The binder, an antibody Fv, covers a surface of helices and loops on a DUF2087 domain-containing protein from Shouchella. The site runs from a helix near the N-terminus, across a long loop that mixes glutamates with hydrophobic side chains, to the helix beyond it.

Target sequence: MKIGQLEKENIIRHFIGKDGRLKTIPAKFKKKLILLEHMLTGLEENIVYEEREINAHIQSFHDDFATIRRAWVETGFMERKEGRYTLVSPAKRPAFFNETN

Starting design: VH: QVQLQQSGPRLVRPSQTLSLTCAISGDSVSNSGSIWSWIRQSPSRGLEWLGRTFYHYYWINDYAVSVKSRITVNPDTSRNQFTLQLNSVTPEDTALYYCARSPFTENSTRNHVFEYWGQGTLVTVSS VL: QSALTQPASVSGSPGQSITISCTGTSSKLGNEYSVNWYQQHPDKAPKVLLYENSDRASGVSSRFSGSKSGNTASLTISGLQAEDQADYHCSSRFGVRELVFGGGTKLTVL

Predicted structure:
């Protein structure tokens, strides 16, 4: 199912406070995916990140970085190899993620 | 063509707030494809990136660690400009200050390329 | 903190080639982050020359080329001309949200 740009924007504004922090993790899977994708803002393709860098990045959005980091790997937004992390490009993500864009 | 025009006081006393303005033409401060930065230059430190503001679903700010406790960068959509405020200045904040524009695309390495620069404002912090 | 080291000055004669180095002190820079290059004439704002190590900005002469090997990036100017006399700055990422510049290199054309 497709989500339009305006609907995505409305979901982000509902769950993200004025300080850019995630207020609560959504219960519904599609909303959760939208917020997980949004929290990739500032990360770059073709960079290999150490775990502490990823944790610090997530902490700008949410204090429970281990939960978010694990969710990124489980949902296919990031790959983990030998304790290091890389961003999965949109074209290589599972097809249902591509429909939210 | 994007053009950036700077304004603000050129002399600031120690412990006061340094405030500068960057007026934008040829683009909008709220353009989600643009990032708006402040950079300063001094003989002892060269070029220093200070911070940025940009709109991506909401206003996002990022600040250099060295000034994070003292800096604020604010957009002003009604005047199509953005401002720098640097609190509690010392003589070490004396520098030539620039505003600059970079493109924004999610996850792009090009987001840190400063394509357009203001003319520069020399700010002296002295009694 | 700046992790990028440039020579303070370099010089060359018209028609020659010169190279300006930009060396990171961190393995992160050497393997992962790309380098941008800026030219700055006296009393002028910097102008972007190269981005992503080697891609030329619009309107930049093919006399300017860039490369990166390990943790050292290089700007090469071939066919040196008098107007190339300027300061040159490299920049790169430092962590996810921060950017650093090298100390700058003054090029003198003799």
């Amino acid at each position: 199912m497709k989500i339009g740009q305006l609907e995505k924007e409305n979901i982000i504004r509902h769950f993200i406070g004025k300080d850019g922090r995630l207020k609560t993790i959504p219960a519904k899977f599609k909303k959760k995916l939208i917020l997980l994708e949004h929290m990739l803002t500032g990360l770059e393709e073709n960079i290999v990140y150490e775990e502490r860098e990823i944790n610090a990045h997530i902490q700008s959005f949410h204090d429970d970085f281990a939960t978010i980091r694990r969710a990124w790997v489980e949902t296919g937004f990031m790959e983990r190899k030998e304790g290091r992390y890389t961003l999965v490009s949109p074209a290589k993500r599972p097809a249902f993620f591509n429909e939210t864009n | 063509q994007v053009q950036l025009q700077q304004s603000g006081p050129r002399l600031v006393r120690p412990s006061q707030t340094l405030s500068l303005t960057c007026a934008i033409s040829g683009d909008s401060v709220s353009n989600s494809g643009s990032i708006w930065s402040w950079i300063r230059q001094s003989p002892s430190r060269g070029l220093e990136w200070l911070g940025r503001t940009f709109y991506h679903y909401y206003w996002i700010n990022d600040y250099a660690v060295s000034v994070k406790s003292r800096i604020t960068v604010n957009p002003d959509t009604s005047r199509n400009q953005f401002t720098l405020q640097l609190n509690s200045v010392t003589p070490e904040d004396t520098a030539l200050y620039y505003c600059a524009r970079s493109p924004f695309t999610e996850n792009s390495t090009r987001n840190h390329v400063f394509e357009y620069w203001g003319q520069g404002t020399l700010v002296t912090v002295s009694s | 903190q700046s992790a990028l080291t440039q020579p303070a000055s370099v010089s060359g004669s018209p028609g020659q080639s010169i190279t300006i180095s930009c060396t990171g002190t961190s393995s992160k820079l050497g393997n992962e982050y790309s380098v941008n290059w800026y030219q700055q004439h006296p009393d002028k704002a910097p102008k972007v020359l190269l981005y992503e190590n080697s891609d030329r900005a619009s309107g930049v002469s093919s006399r300017f080329s860039g490369s990166k090997s390990g943790n050292t990036a290089s700007l090469t100017i071939s066919g040196l001309q008098a107007e190339d006399q300027a300061d040159y700055h490299c920049s790169s990422r430092f962590g996810v949200r921060e950017l650093v510049f090298g100390g700058g290199t003054k090029l003198t054309v003799l």

All structures and binding outcomes here are computed, and none has been measured. Residues are numbered sequentially along each chain, without an antibody numbering scheme, and binder residues are marked heavy or light. Each mutant is made from, and compared with, the working design, meaning the best one so far.

## Heavy T109A

Heavy T109, in CDR-H3, rests against target E44. What is alanine here likely to do to binding?

Likely enhance it greatly, and this mutant becomes the working design. Alanine only grazes E44, while light R93 gains a hydrogen bond to the backbone of target G42. Removing the branched side chain may let the target's loop settle more comfortably against the antibody.

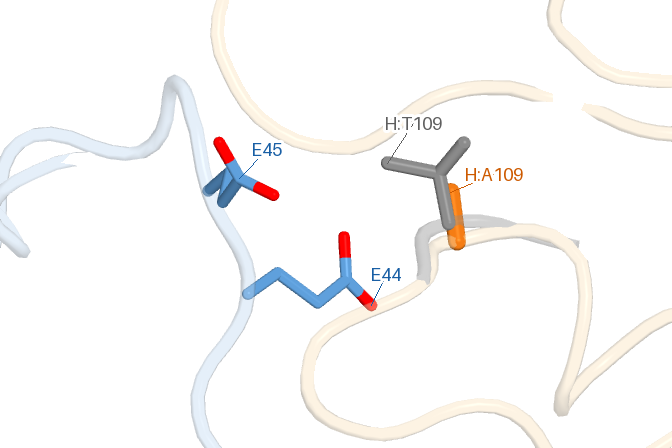
Heavy T109A beside target E44 and E45, with the old side chain gray, the new one orange and target residues blue. Dashes in these pictures mark polar contacts in a single prediction; a bond that most other predictions lack is treated as absent in the text.

## Heavy A109S

Heavy A109 just brushes target E44. Which direction does predicted affinity move with serine?

Hardly anywhere, so alanine stays. Serine makes the same marginal contact, suggesting that a small hydroxyl fits but finds nothing useful to do.

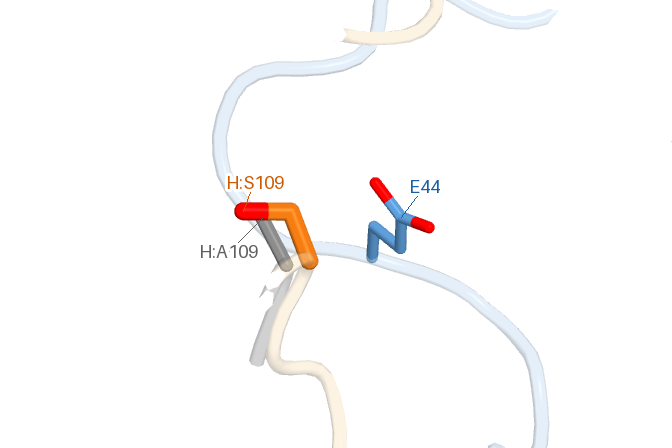
Heavy A109S beside target E44.

## Heavy H56Q

Heavy H56, in CDR-H2, lightly touches target H38 and T41. Does glutamine make this a weaker binder?

Yes, much weaker by prediction. The mutant cannot be placed reliably on the target. Histidine's sparse contacts do not explain so large a loss, though its ring may help shape CDR-H2.

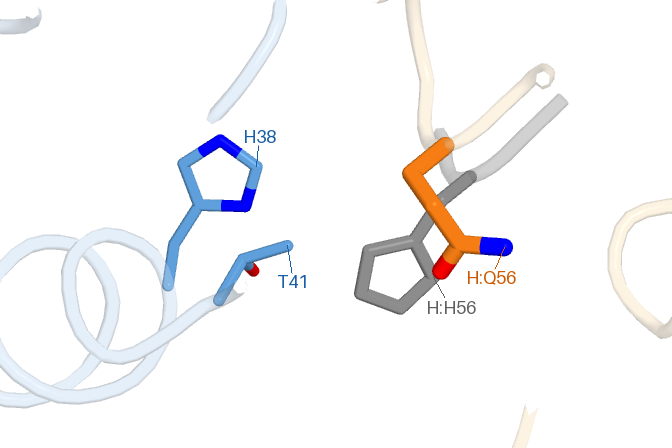
Heavy H56Q with target H38 and T41.

## Heavy A109Y

Tyrosine replaces heavy A109, whose methyl group scarcely reaches target E44. What is the likely effect on binding?

Likely a severe loss. No dependable model of the complex emerges. With alanine and serine preferred over both threonine and tyrosine, the position appears to have room only for a small side chain.

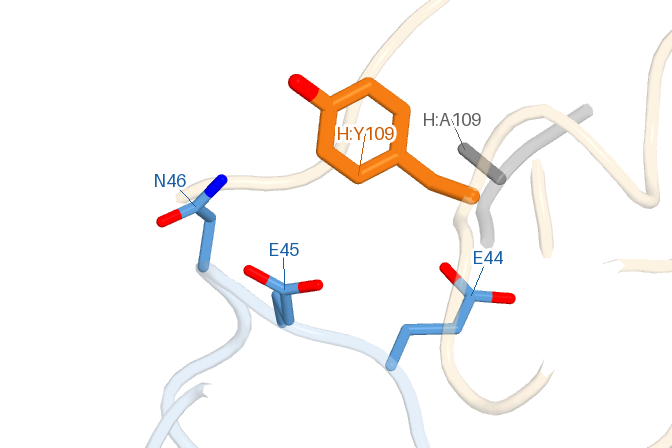
Heavy A109Y near target E44, E45 and N46.

## Heavy Y57M

Heavy Y57 lies against K8, E9 and I12 on the target's N-terminal helix, and its backbone hydrogen-bonds to target R13. Which way does affinity move with methionine?

Sharply downward, in the prediction. Methionine touches target Q5, E9 and I12, and light V96 gains contact with target E53, but neither heavy M57 nor heavy Y55 bonds to R13. A flexible chain probably braces this helix less well than a flat ring.

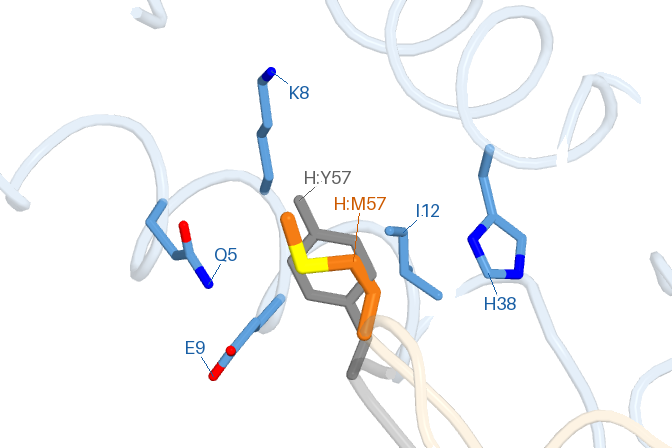
Heavy Y57M among target Q5, K8, E9, I12 and H38.

## Heavy N107F

Heavy N107, in CDR-H3, hydrogen-bonds to the backbone of target L40 and L43, touches L87, and pairs backbone to backbone with E45. Would phenylalanine weaken binding?

Yes, it is predicted to. The ring contacts target L40, E44, E45 and L87, the backbone pairing survives, and light K28 gains a bond to the backbone of target V48. Phenylalanine cannot make asparagine's side-chain hydrogen bonds, however, and the extra packing apparently fails to repay them.

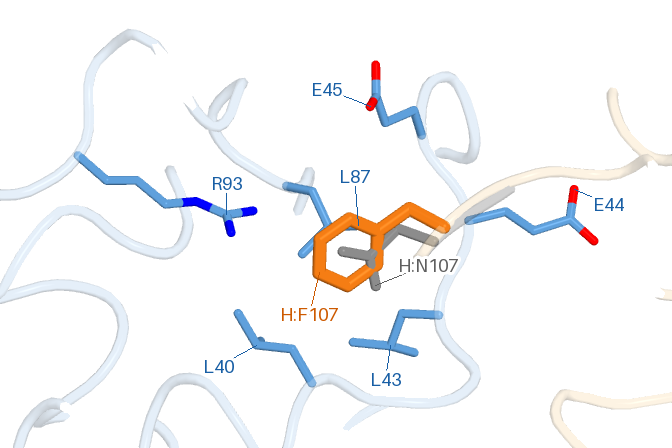
Heavy N107F among target L40, L43, E44, E45 and L87.

## Heavy Y57H

Histidine replaces heavy Y57, the ring that covers target K8, E9 and I12. What is this likely to do to binding?

Likely diminish it. Histidine keeps the contacts with E9 and I12 and the backbone bond to target R13, but loses K8. The penalty is milder than methionine's, consistent with a ring being useful here and a larger ring covering the helix better.

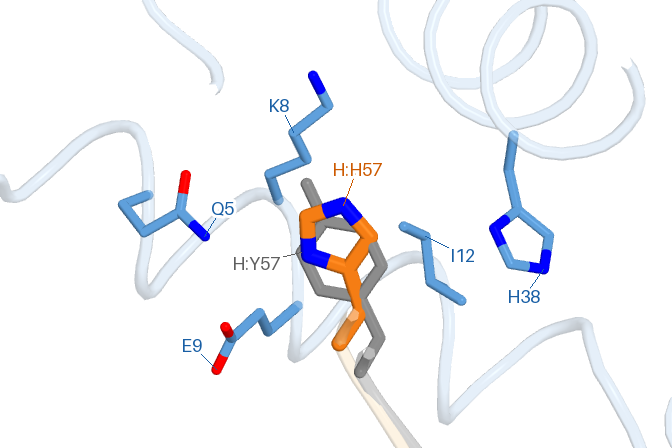
Heavy Y57H among target Q5, K8, E9, I12 and H38.

## Heavy Y55F

Heavy Y55 hydrogen-bonds to target E9 and R13. Where does affinity go when phenylalanine removes its hydroxyl?

Predicted affinity stays about level, and tyrosine is retained. Both bonds disappear, leaving a faint contact with R13. Hydrogen bonds that compete with water often bring little net benefit, which may be the case here.

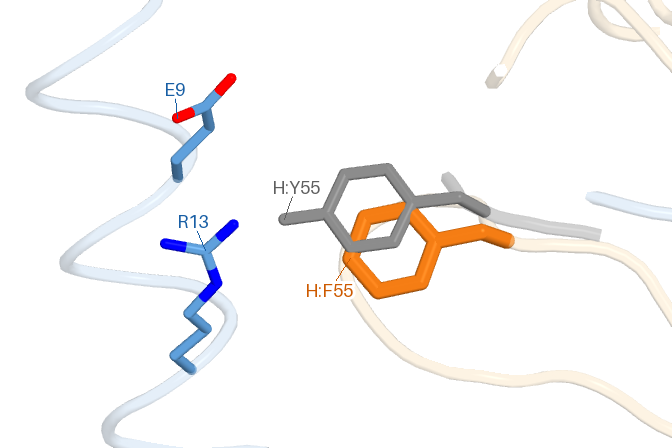
Heavy Y55F with target E9 and R13.

## Light A57P

Light A57, in CDR-L2, has no consistent contact with the target. Does proline make the binder weaker?

Not weaker, just about equivalent in the prediction, so alanine remains. Proline has no regular partner on the target either, and the loop seems to tolerate its rigidity.

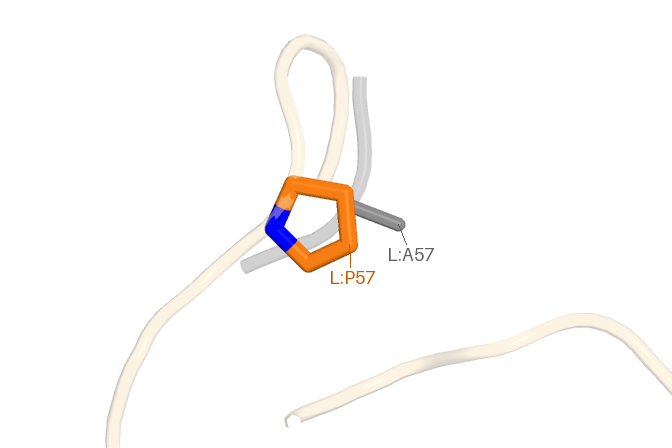
Light A57P, with no target residue close enough to draw.

## Light R93N

Light R93, in CDR-L3, forms a salt bridge with target E44 and a hydrogen bond to the backbone of target G42. How is asparagine likely to affect binding?

It is expected to reduce it greatly. The mutant's position on the target becomes uncertain. Asparagine is neutral, so it cannot form the salt bridge, and it is probably too short to reach G42.

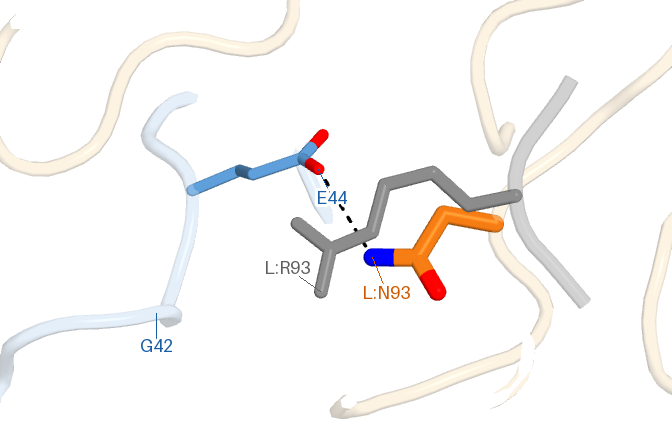
Light R93N with target G42 and E44.

## Light R93E

Glutamate reverses the charge of light R93, the partner of target G42 and E44. Which direction does affinity move?

Far downward, as computed. Again there is no trustworthy bound arrangement to inspect. Glutamate would plausibly repel E44, but since neutral asparagine also fares badly, losing arginine's charge and reach may be explanation enough.

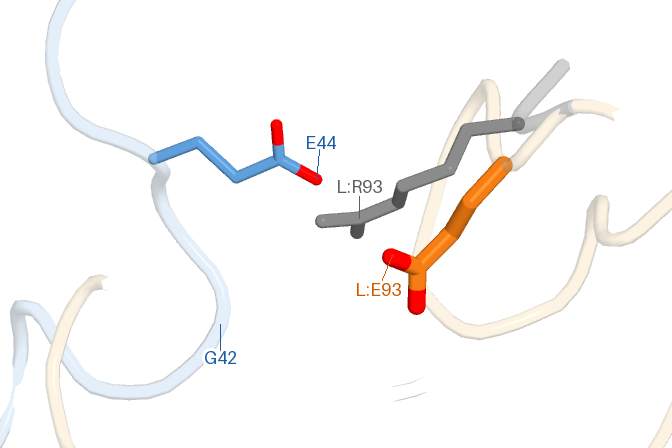
Light R93E, laid onto the working design's pose, with target G42 and E44.

## Heavy H112T

Heavy H112, in CDR-H3, also hydrogen-bonds to target E44. Is the threonine mutant a weaker binder?

Yes, it is predicted to be far weaker, with no clearly defined way of docking. The shorter, branched side chain may give up both the reach to E44 and the support that histidine's ring lends neighbouring loops.

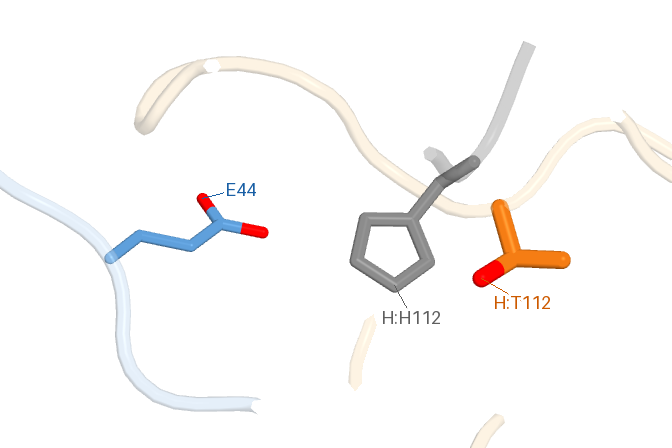
Heavy H112T beside target E44.

## Heavy N107R

Arginine replaces heavy N107, whose amide bonds to the backbone of target L40 and L43. What is that likely to do to binding?

Likely weaken it. Arginine bonds to the backbone of target E37, touches L40, E45 and L87, and keeps the E45 backbone pairing, while heavy Y57 gains a bond to target Q5. As with phenylalanine, losing the amide's bonds is the probable cost, perhaps compounded by a positive charge close to target R93.

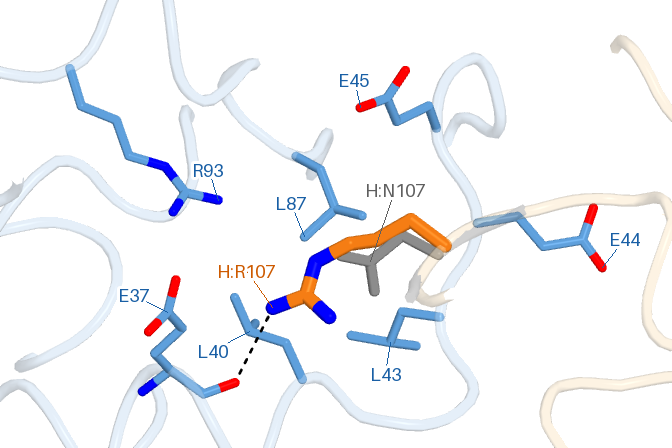
Heavy N107R among target E37, L40, L43, E45, L87 and R93.

## Light E32G

Light E32, in CDR-L1, leans on target I47 and V48. Which way does affinity move with glycine?

Upward, by prediction, and the mutation joins heavy T109A in the working design. Glycine only skims target N46 and I47, but neighbouring light N31 now rests on target V48 and hydrogen-bonds to its backbone through both main chain and side chain. Glycine's small size and flexibility probably let the loops draw together.

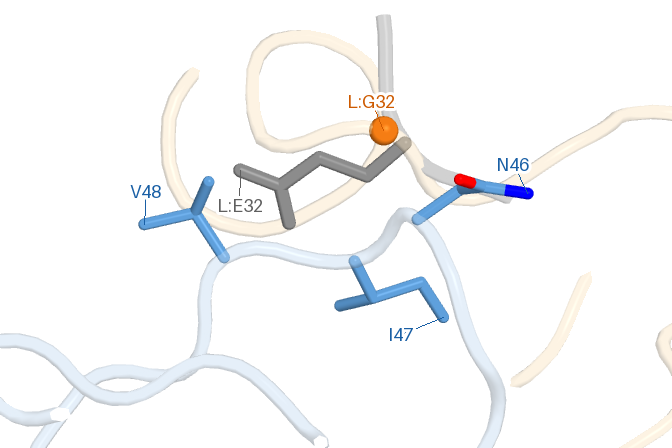
Light E32G beside target N46, I47 and V48.

## Light V96I

Light V96, in CDR-L3, sits against target A56 and H57. Does isoleucine weaken binding?

No, modelled binding is about the same, and valine stays. Isoleucine contacts target G42, L43, Y49 and H57, while heavy H112 loses its bond to target E44. These changes may offset each other, or that bond may be only part of the histidine's value.

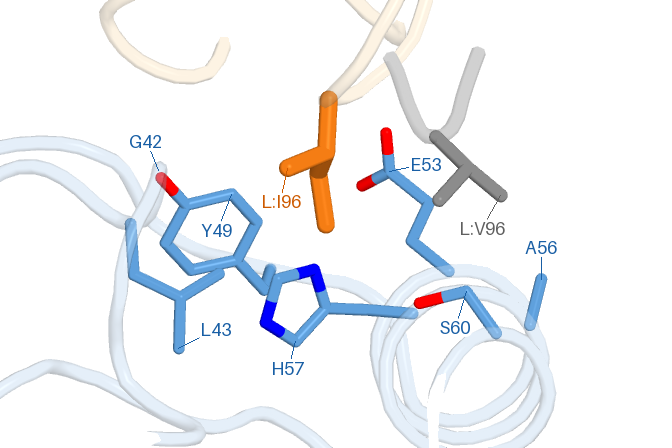
Light V96I among target G42, L43, Y49, A56 and H57.

## Heavy F104W

Heavy F104, in CDR-H3, presses against target T41. What is tryptophan likely to do to binding?

Likely diminish it greatly. Tryptophan makes no lasting target contact, although heavy Y57 gains a bond to target Q5. The missing contact seems too minor to explain the drop, so the larger ring may be distorting the antibody's own loops.

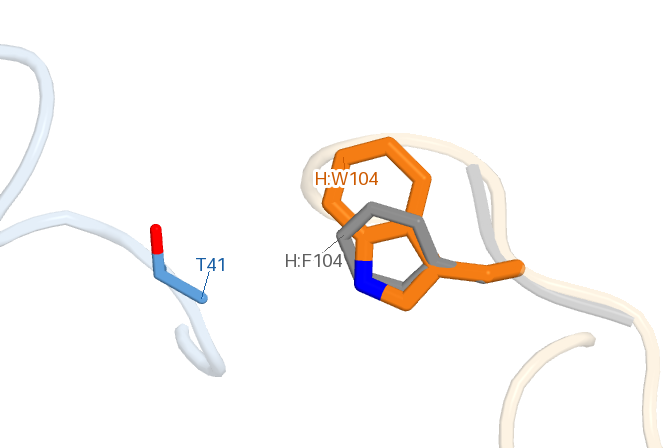
Heavy F104W near target T41.

## Light Y33R

Light Y33, in CDR-L1, lies against target I47 and hydrogen-bonds to target E53. In which direction does arginine take affinity?

Predicted affinity rises, and the working design takes up this mutation too. Arginine keeps the I47 contact and forms a salt bridge with E53. That charge pairing apparently outweighs losses elsewhere: heavy F104 leaves target T41, and light N31 gives up its side-chain bonds to target E50 and the V48 backbone.

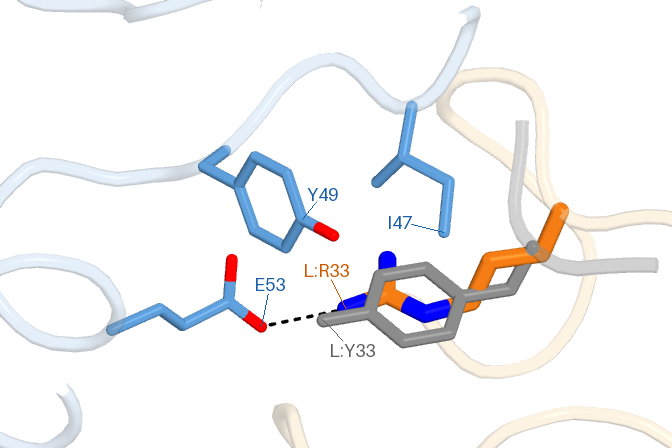
Light Y33R with target I47, Y49 and E53.

## Light N31L

Light N31 now holds target V48 through a backbone-to-backbone hydrogen bond. Would leucine make a weaker binder?

The prediction is for a roughly equivalent one, so asparagine is kept. Leucine preserves the bond and adds packing against V48. The useful interaction probably belongs to the main chain, which either residue supplies.

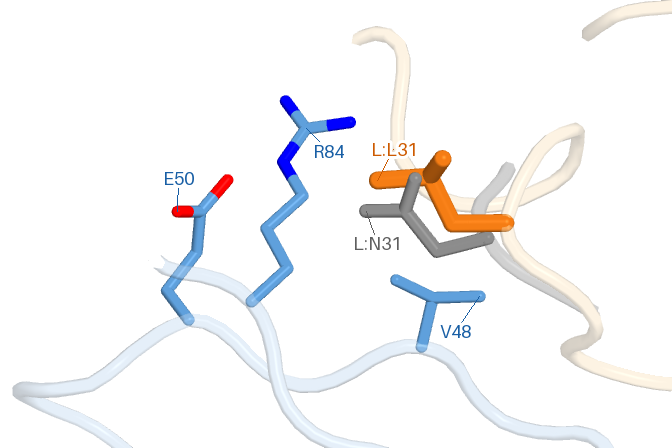
Light N31L near target V48, E50 and R84.

## What the target wants

The best design carries heavy T109A + light E32G + light Y33R and is predicted to bind far better than the start, with a confidently modelled interface.

Final design: VH: QVQLQQSGPRLVRPSQTLSLTCAISGDSVSNSGSIWSWIRQSPSRGLEWLGRTFYHYYWINDYAVSVKSRITVNPDTSRNQFTLQLNSVTPEDTALYYCARSPFTENSARNHVFEYWGQGTLVTVSS VL: QSALTQPASVSGSPGQSITISCTGTSSKLGNGRSVNWYQQHPDKAPKVLLYENSDRASGVSSRFSGSKSGNTASLTISGLQAEDQADYHCSSRFGVRELVFGGGTKLTVL

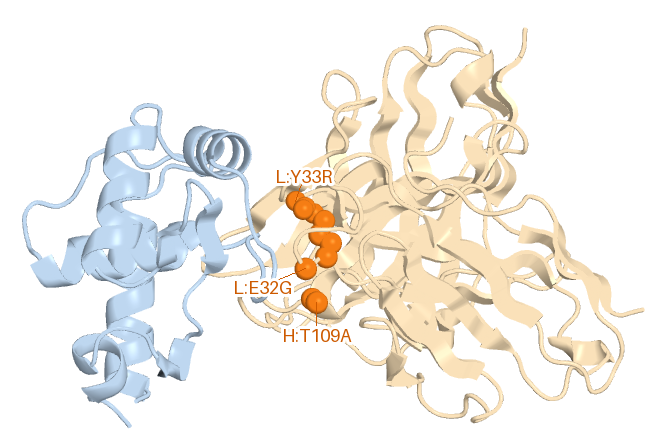
The final complex, with the target pale blue, the binder pale orange and side chains that differ from the start as orange spheres.

The predictions favor a precise polar grip on the target's long loop. Light R93 supplies a long, positive side chain for target E44, heavy H112 adds a hydrogen-bonding ring, and heavy N107 offers a compact amide to the backbone of target L40 and L43. On one flank, aromatic heavy Y57 and Y58 cover the region around target I12, although heavy Y58 is untested. On the other, arginine at light 33 suits both hydrophobic target I47 and acidic E53.

They also favor leaving room for a close approach, with alanine or serine at heavy 109 and glycine at light 32. Heavy 55 and light 31, 57 and 96 tolerate the substitutions tried. The changes to avoid, by prediction, are added bulk at heavy 104 or 109, large replacements for heavy N107, loss of the arginine at light 93, and loss or shrinkage of the rings at heavy 56, 57 and 112.